The target is a DUF1127 domain-containing protein from Alphaproteobacteria: MSATNITRTALGGVLPASLTAAIDGLRARYDAWARRRAAFNQTWRELDGLSDRELSDIGFSRSDIARIARDAASRV

The starting binder is an antibody Fv: VH: QVQLVQSGAEVKKPGASVKVSCKASGYTSKYYVIHWVRQAPGQGLEWIGKILTRFESPHFNQKFEDRATLTVDRSTSTVYMELSSLRSEDTAVYYCAKQINRWKLYWGQGTTVTVSS VL: DIQMTQSPSSLSASVGDRVTITCRTSGNIYNNLAWYQQKPGKAPKLLIYNADNLEDAVPSRFSGSGSGTDYTLTISSLQPEDFATYYCQHYYRTPLTFGGGTKVEIK

A model of the two together, with the target as the first chain:
């Protein structure tokens, strides 16, 4: 008598708590990634829209934009 | 037209941290930068770093990068400079300054920080 | 990093004297140089920007000159209110650096 075939506990009408937690964990990581990417893109777009003179007037060069965008993304 | 008001004098022991505030008022600019500069007694001026407040994006003098932190509370237009692991040679007046254009800074009144055993 | 070597570190002068202070940089800063005056207990005050441009409300006895790595502040006729410490500073790139200062004292 062997019940080693496909287990129904993971495929029943109610998901196991461990599987639900894993799905929520993956969703949380994706959402964090998406927020950071959006912050990077917004910061880049705002600063790229400044002229070289406007950037210089606030003490930056165009080569600083990527660093500033990464910094902004890291704080989301 | 800008005004910068810094927090009051601090006395700290070696190994402690200090957090100096710099409140800005009269701003209309979306993108502004606050610099921090210090001056030890009888000595010259030393640039600590700057922060682009719109994005809370700091840039440090490498000498301070491991001990200094720059933050901003945009709701109160207040920038904070924190210096950790204080030593006696950190005794200085700490100035915040707003960048007006490429060359011009508008300076705060300064904050005296004394580090003594 | 661009280092700023300012000389002399101090000088003694009388009212009416011509005073010259020099600032040498470790690399070309392309006239991105400011001169500041500082009196005890006060923040630095901008005198000269872009090496030779006089800031508003600064007396015309102050002038700046130089280019490349060699810059000069001149006070043509020293006045009693000019006894202070003077700093050069570059804003070509980060880190911003200041000269060591020149203390101008009464003789």
């Amino acid at each position: 008598m062997s019940a080693t075939n496909i287990t129904r506990t993971a495929l029943g009408g109610v998901l196991p708590a461990s599987l639900t937690a894993a799905i929520d964990g993956l969703r949380a990581r994706y959402d964090a990634w998406a927020r950071r990417r959006a912050a990077f893109n917004q910061t880049w777009r705002e600063l790229d829209g400044l002229s070289d003179r406007e950037l210089s007037d606030i003490g930056f060069s165009r080569s600083d934009i990527a660093r500033i965008a990464r910094d902004a993304a890291s704080r989301v | 037209q800008v005004q910068l008001v810094q927090s009051g004098a601090e006395v700290k022991k070696p190994g402690a941290s200090v957090k100096v505030s710099c409140k800005a008022s009269g701003y209309t600019s979306k993108y502004y930068v606050i610099h921090w500069v210090r001056q030890a007694p009888g000595q010259g001026l030393e640039w600590i770093g700057k922060i682009l407040t719109r994005f809370e994006s700091p840039h440090f003098n490498q000498k301070f990068e491991d001990r200094a932190t720059l933050t901003v509370d945009r709701s109160t237009s207040t920038v904070y400079m924190e210096l950790s692991s204080l030593r006696s040679e950190d005794t200085a007046v700490y100035y915040c300054a707003k960048q007006i254009n490429r060359w011009k800074l508008y300076w705060g009144q300064g904050t005296t920080v004394t580090v003594s055993s | 990093d661009i280092q700023m070597t300012q000389s002399p570190s101090s000088l003694s002068a009388s009212v009416g004297d011509r005073v010259t202070i020099t600032c040498r940089t470790s690399g070309n800063i392309y006239n991105n140089l400011a001169w500041y005056q500082q009196k005890p207990g006060k923040a630095p005050k901008l005198l000269i920007y872009n090496a030779d441009n006089l800031e508003d409300a600064v007396p015309s006895r102050f002038s700046g000159s130089g280019s490349g790595t060699d810059y000069t502040l001149t006070i043509s006729s020293l006045q009693p209110e000019d006894f202070a410490t003077y700093y050069c500073q570059h804003y070509y790139r980060t880190p911003l650096t200041f000269g060591g200062g020149t203390k101008v004292e009464i003789k």

The site is mostly helical. It offers a hydrophobic patch of Leu47, Leu50, Ile58, Phe60 and Ile68, along with acidic Glu46, Asp57 and Asp71 and basic Arg67 and Arg75. Target residues carry no prefix, while H: and L: mark the binder's heavy and light chains, each numbered sequentially rather than by an antibody scheme.

Every structure here is predicted, and every outcome comes from comparing modelled interfaces, not from measurement. Each step mutates the best design so far, called the reference, and is judged against it.

Problem. H:Ile100, in CDR-H3, makes no lasting contact with the target. What does H:I100L do?

Solution. The mutation is predicted to be harmless but brings no gain, so the reference stays. Leucine only grazes Asp57, and exchanging similar side chains at the rim probably alters little.

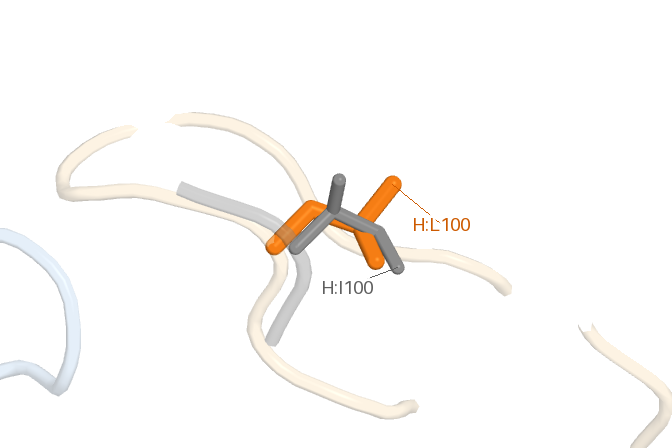
H:I100L is shown with the old side chain gray and the new one orange; target residues, blue in other close-ups, are too distant to be drawn. Only one of the repeated predictions is pictured each time, with dashes for its possible hydrogen bonds; the text goes by what most predictions agree on, which may be fewer bonds.

Problem. H:Arg102, also in CDR-H3, hydrogen-bonds to Ser56. How does H:R102S fare?

Solution. It ranks about level with the reference and is not kept. Serine rests against Ser56 without the hydrogen bond, which suggests that neither that bond nor the positive charge contributes much.

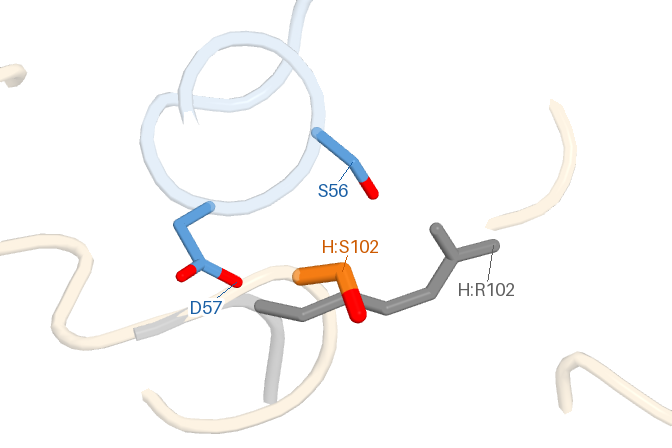
H:R102S is shown beside Ser56 and Asp57.

Problem. H:Arg54, in CDR-H2, forms a salt bridge with Glu46. What follows from H:R54F?

Solution. The mutation is expected to reduce affinity and is dropped. The variant cannot be placed reliably, so its contacts are unknown. The likely cost is the salt bridge, since a phenyl ring has no charge to pair with a carboxylate.

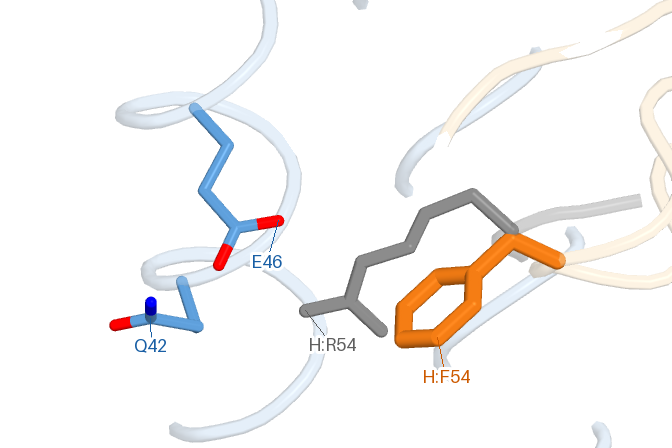
H:R54F is shown with Gln42 and Glu46.

Problem. H:Lys50, in CDR-H2, hydrogen-bonds to the backbone of Gly59 and lies against Phe60. What is the effect of H:K50I?

Solution. The variant ranks lower, and lysine stays. No dependable binding geometry emerges. Lysine offers both a hydrocarbon stem and a polar tip, and the shorter, branched isoleucine presumably cannot serve both target residues.

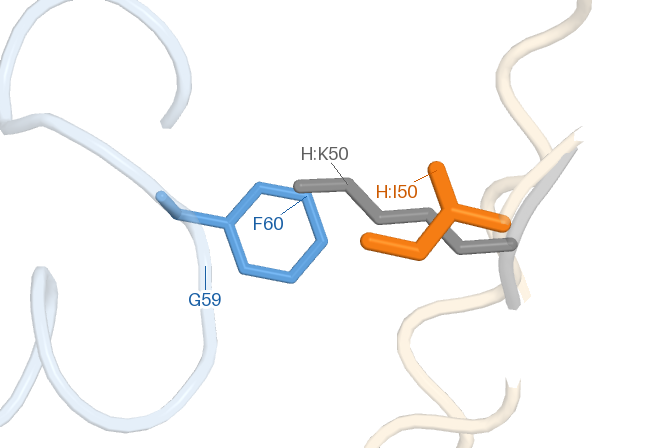
H:K50I is laid onto the reference pose, near Gly59 and Phe60.

Problem. H:His59, in CDR-H2, just brushes Arg67, and H:Arg102 still bonds to Ser56. What happens when H:H59A and H:R102E come together?

Solution. The modelled interaction gets stronger, and this design becomes the reference. H:Ala59 still only brushes Arg67. H:Glu102 sits against Ser56 and makes a backbone hydrogen bond with Asp57, although their negative charges lie close.

Elsewhere, H:Glu56 gains a salt bridge with Arg75, and H:Ser57 bonds to Arg67 and settles against Asp71. H:Val33 loses contact with Phe60, as does H:Phe55 with Glu46. The richer polar network of CDR-H2 may explain the gain, but neither mutation can be credited alone.

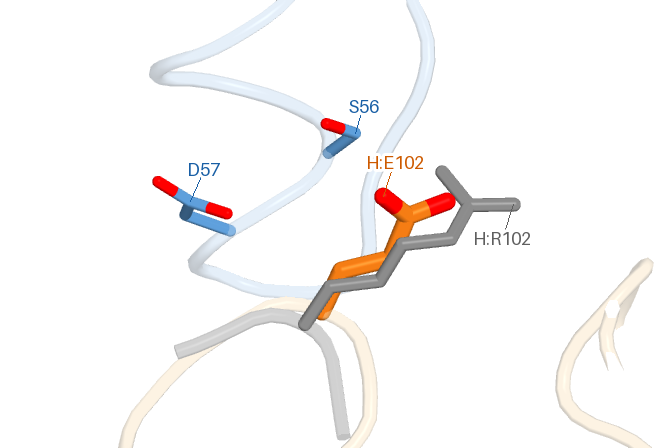
H:R102E is shown beside Ser56 and Asp57.

Problem. L:Asn53, in CDR-L2, has no consistent partner on the target. Does L:N53S matter?

Solution. The ranking hardly moves, and the reference stands. Serine finds no partner either, as might be expected for a position outside the interface.

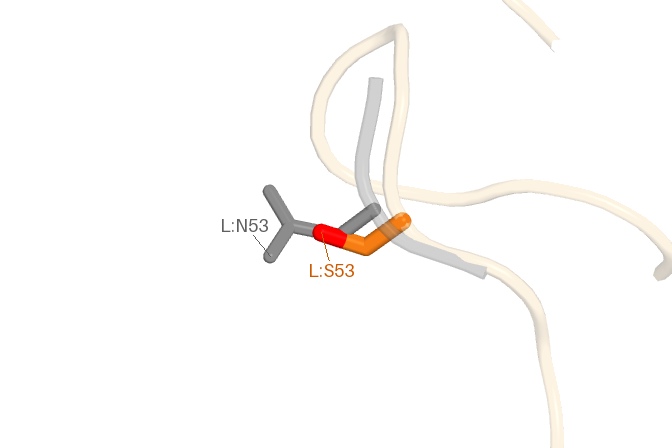
L:N53S is shown with no target residue in range.

Problem. In CDR-H2, H:Leu52 contacts Phe60 and Ile68, while H:Phe55 nestles among Thr43, Leu47, Ile68 and Ala72. What do H:L52K and H:F55V do together?

Solution. The pair is predicted to be very harmful and is discarded. The modelled complex becomes uncertain. Lysine probably brings a charge into the hydrophobic patch while valine leaves the ring's space unfilled, though their shares of the loss cannot be separated.

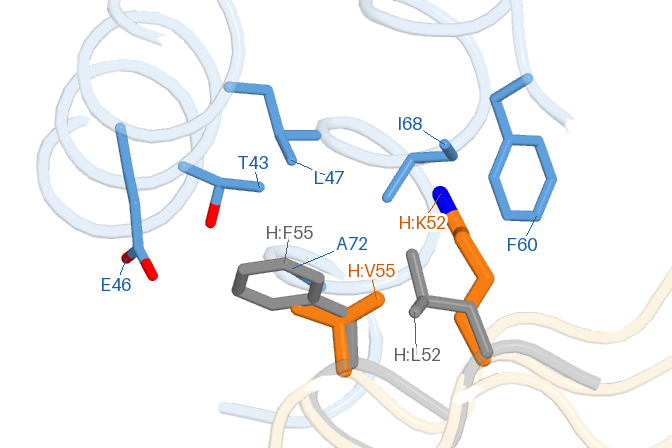
H:F55V and H:L52K are laid onto the reference pose among Thr43, Glu46, Leu47, Phe60, Ile68 and Ala72.

Problem. H:Ile100 now grazes Asp57, while L:Asn32, in CDR-L1, and L:Asn53 make no stable target contact. How does the combination of H:I100L, L:N32K and L:N53S rank?

Solution. It ranks higher, and all three mutations pass into the reference. Leucine still only grazes Asp57 and neither light-chain residue engages the target, so the contacts do not explain the gain. H:I100L and L:N53S each look neutral in earlier steps, but L:N32K is not tested alone, and the effect could belong to the combination.

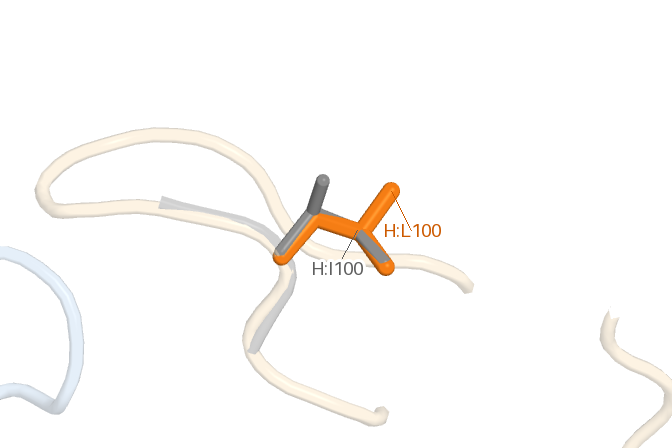
H:I100L is shown with no target residue near enough to draw.

Problem. H:Tyr32, in CDR-H1, has no persistent contact with the target. What does H:Y32E bring?

Solution. It is expected to enhance affinity and joins the reference. Glutamate makes no persistent contact either, leaving the cause unclear. An indirect effect on loop shape or overall charge is possible.

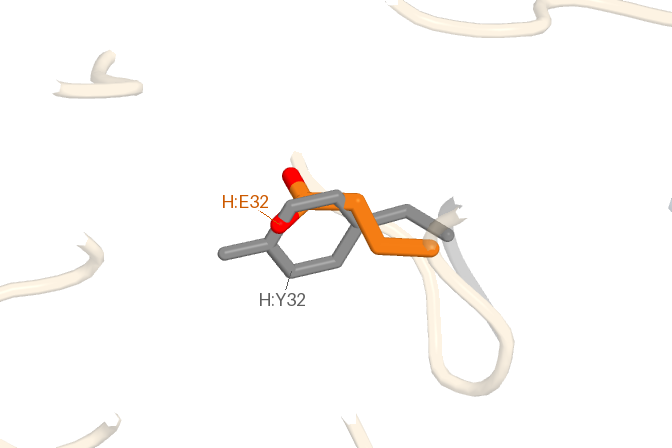
H:Y32E is shown with no target residue in range.

Problem. H:Ser57 hydrogen-bonds to Arg67 and Asp71 and fits against Ile68 and Asp71. H:Pro58 bonds through its backbone to Arg67, and H:Glu102 meets Ser56 and Asp57. What comes of H:S57G, H:P58R and H:E102M?

Solution. The modelled interaction gets much weaker, and none of them is kept. Glycine gives up serine's hydrogen bonds and scarcely reaches Ile68. H:Arg58 retains the backbone bond but puts positive charge near Arg75, and H:Met102 touches Ser56 without bonding to Asp57. H:Tyr31 also loses Leu47, while H:Phe55 trades Ala72 for Glu46. Lost hydrogen bonds and charge repulsion are plausible joint causes.

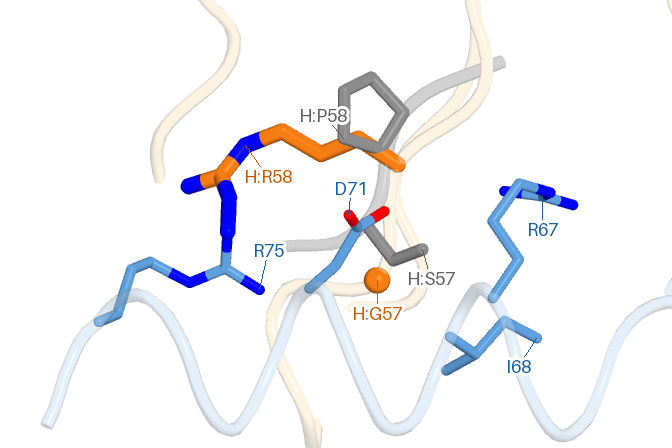
H:P58R and H:S57G are shown with Arg67, Ile68, Asp71 and Arg75.

Problem. H:Lys30, in CDR-H1, makes a salt bridge with Glu46. What is predicted for H:K30H?

Solution. Affinity is expected to stay about the same, and the reference keeps lysine. Histidine hydrogen-bonds to Glu46, apparently an adequate substitute, perhaps because H:Arg54 still supplies a positive charge.

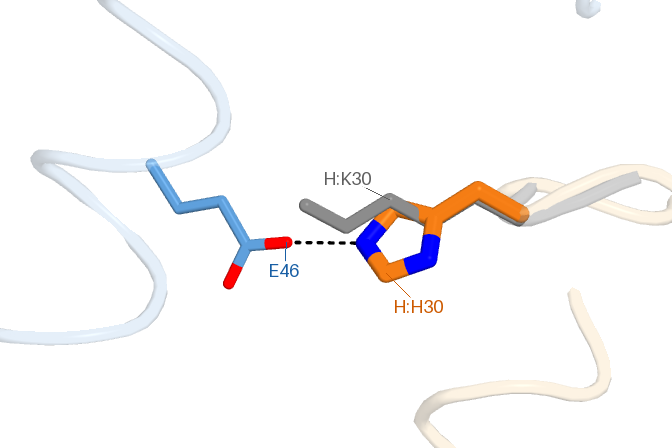
H:K30H is shown next to Glu46.

Problem. H:Leu52 lies against Phe60 and Ile68, and H:Arg54 pairs with Glu46. How do H:L52S and H:R54K fare together?

Solution. The design ranks lower and is set aside. H:Lys54 preserves the salt bridge, whereas H:Ser52 reaches Phe60 but no longer Ile68. H:Tyr31 loses Leu47, H:Val33 loses Ile58 and H:Lys50 loses Phe60, although H:Phe55 picks up Phe60 and H:Gln99 picks up Gly59. Poorer coverage of the hydrophobic patch seems the likeliest cause, but a cost from H:R54K cannot be excluded.

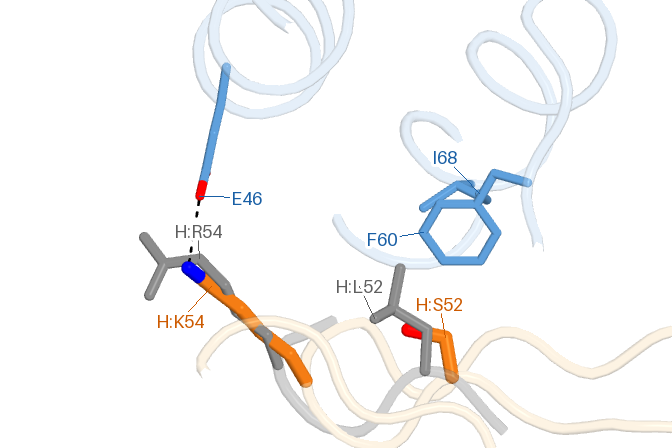
H:L52S and H:R54K are shown with Glu46, Phe60 and Ile68.

Problem. H:Tyr31 hydrogen-bonds to Glu46 and lies across it, Leu47, Leu50 and Ile58. H:Glu56 holds Arg75 through packing, a salt bridge and a backbone hydrogen bond. What do H:Y31F and H:E56D do?

Solution. Together they are predicted to be harmless, without displacing the reference. Phenylalanine loses Glu46 but keeps the hydrophobic contacts, aspartate engages Arg75 as glutamate does, and H:Phe55 gains contact with Glu46. The ring and the negative charge appear to matter more than the hydroxyl or the acid's length.

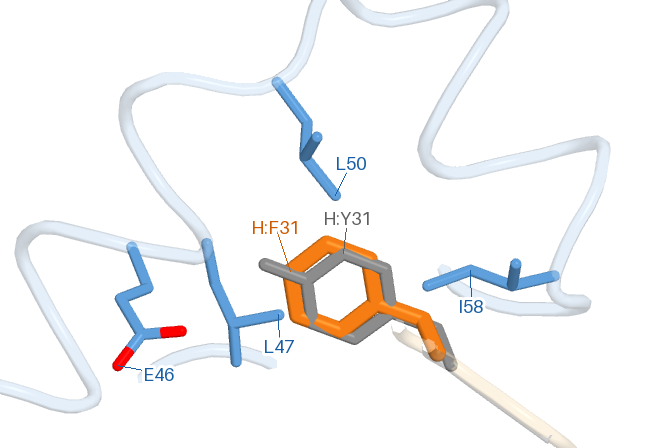
H:Y31F is shown with Glu46, Leu47, Leu50 and Ile58.

Problem. H:Glu56 pairs with Arg75, H:Ser57 bonds to Arg67 and Asp71, and H:Glu102 contacts Ser56 and Asp57. What is the result of H:E56W, H:S57W and H:E102N?

Solution. The set is expected to reduce affinity sharply and is rejected. The predicted arrangement is too uncertain to read contacts from. Adjacent tryptophans would remove the charge and hydroxyl that serve this helix and probably crowd it, though no single mutation is isolated.

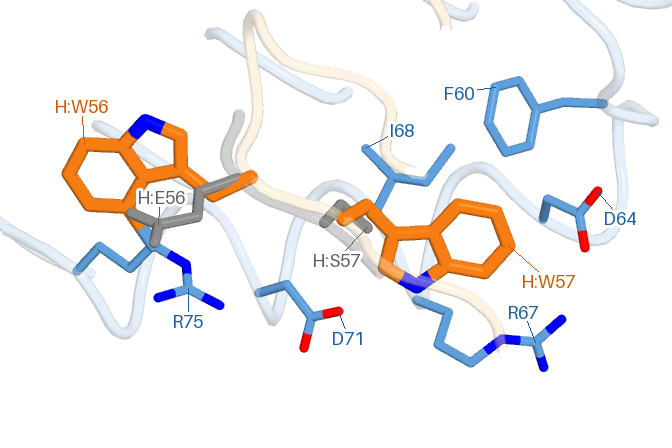
H:S57W and H:E56W are shown with Phe60, Asp64, Arg67, Ile68, Asp71 and Arg75.

Problem. H:Lys50 bonds to the Gly59 backbone and touches Phe60, H:Leu52 contacts Phe60 and Ile68, and H:Ala59 skims Arg67. What follows from H:K50M, H:L52M and H:A59Q?

Solution. The modelled interaction gets weaker, so the reference holds. Both methionines keep the hydrophobic contacts, and glutamine leans on Arg67. However, the bond to Gly59 disappears, as does the backbone bond from H:Pro58 to Arg67. A need for lysine's amino group would fit both this step and H:K50I, although the other mutations may contribute.

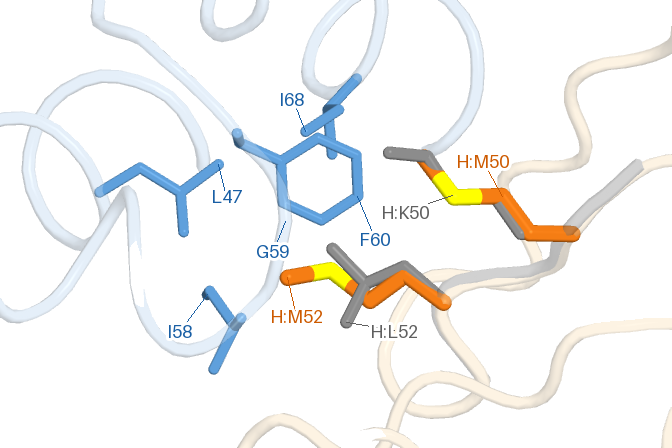
H:L52M and H:K50M are shown with Leu47, Ile58, Gly59, Phe60 and Ile68.

The best design carries H:Y32E, H:H59A, H:I100L, H:R102E, L:N32K and L:N53S. It ranks far higher than the start, and its interface is predicted with confidence.

Its sequences are: VH: QVQLVQSGAEVKKPGASVKVSCKASGYTSKYEVIHWVRQAPGQGLEWIGKILTRFESPAFNQKFEDRATLTVDRSTSTVYMELSSLRSEDTAVYYCAKQLNEWKLYWGQGTTVTVSS VL: DIQMTQSPSSLSASVGDRVTITCRTSGNIYNKLAWYQQKPGKAPKLLIYNADSLEDAVPSRFSGSGSGTDYTLTISSLQPEDFATYYCQHYYRTPLTFGGGTKVEIK

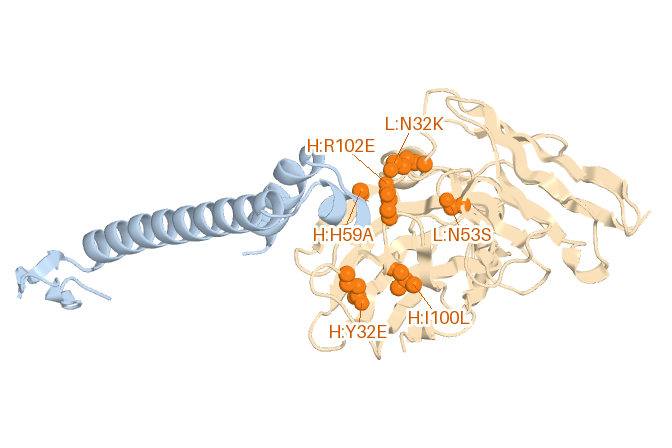
The final complex is shown with the target pale blue, the binder pale orange and the mutated side chains as orange spheres.

Against this target, the predictions favor a heavy-chain interface centered on CDR-H2. The hydrophobic patch calls for substantial nonpolar side chains at H:Leu52 and H:Phe55, supported by H:Val33 and an aromatic ring at H:Tyr31.

Around that patch, they favor matched polar partners. These are a positive charge at H:Arg54 and a hydrogen-bonding side chain at H:Lys30 for Glu46, the long donor H:Lys50 for the Gly59 backbone, an acid at H:Glu56 for Arg75, and the small, polar H:Ser57 for Arg67 and Asp71. The backbone of H:Pro58 also holds Arg67.

The designs that rank lower put polar or smaller residues on the patch, strip away those polar partners, or bring bulk or positive charge near Arg75. The mutations predicted to be helpful, mostly in combination, lie at the rim or out of contact, so the predictions favor preserving the core while varying its surroundings.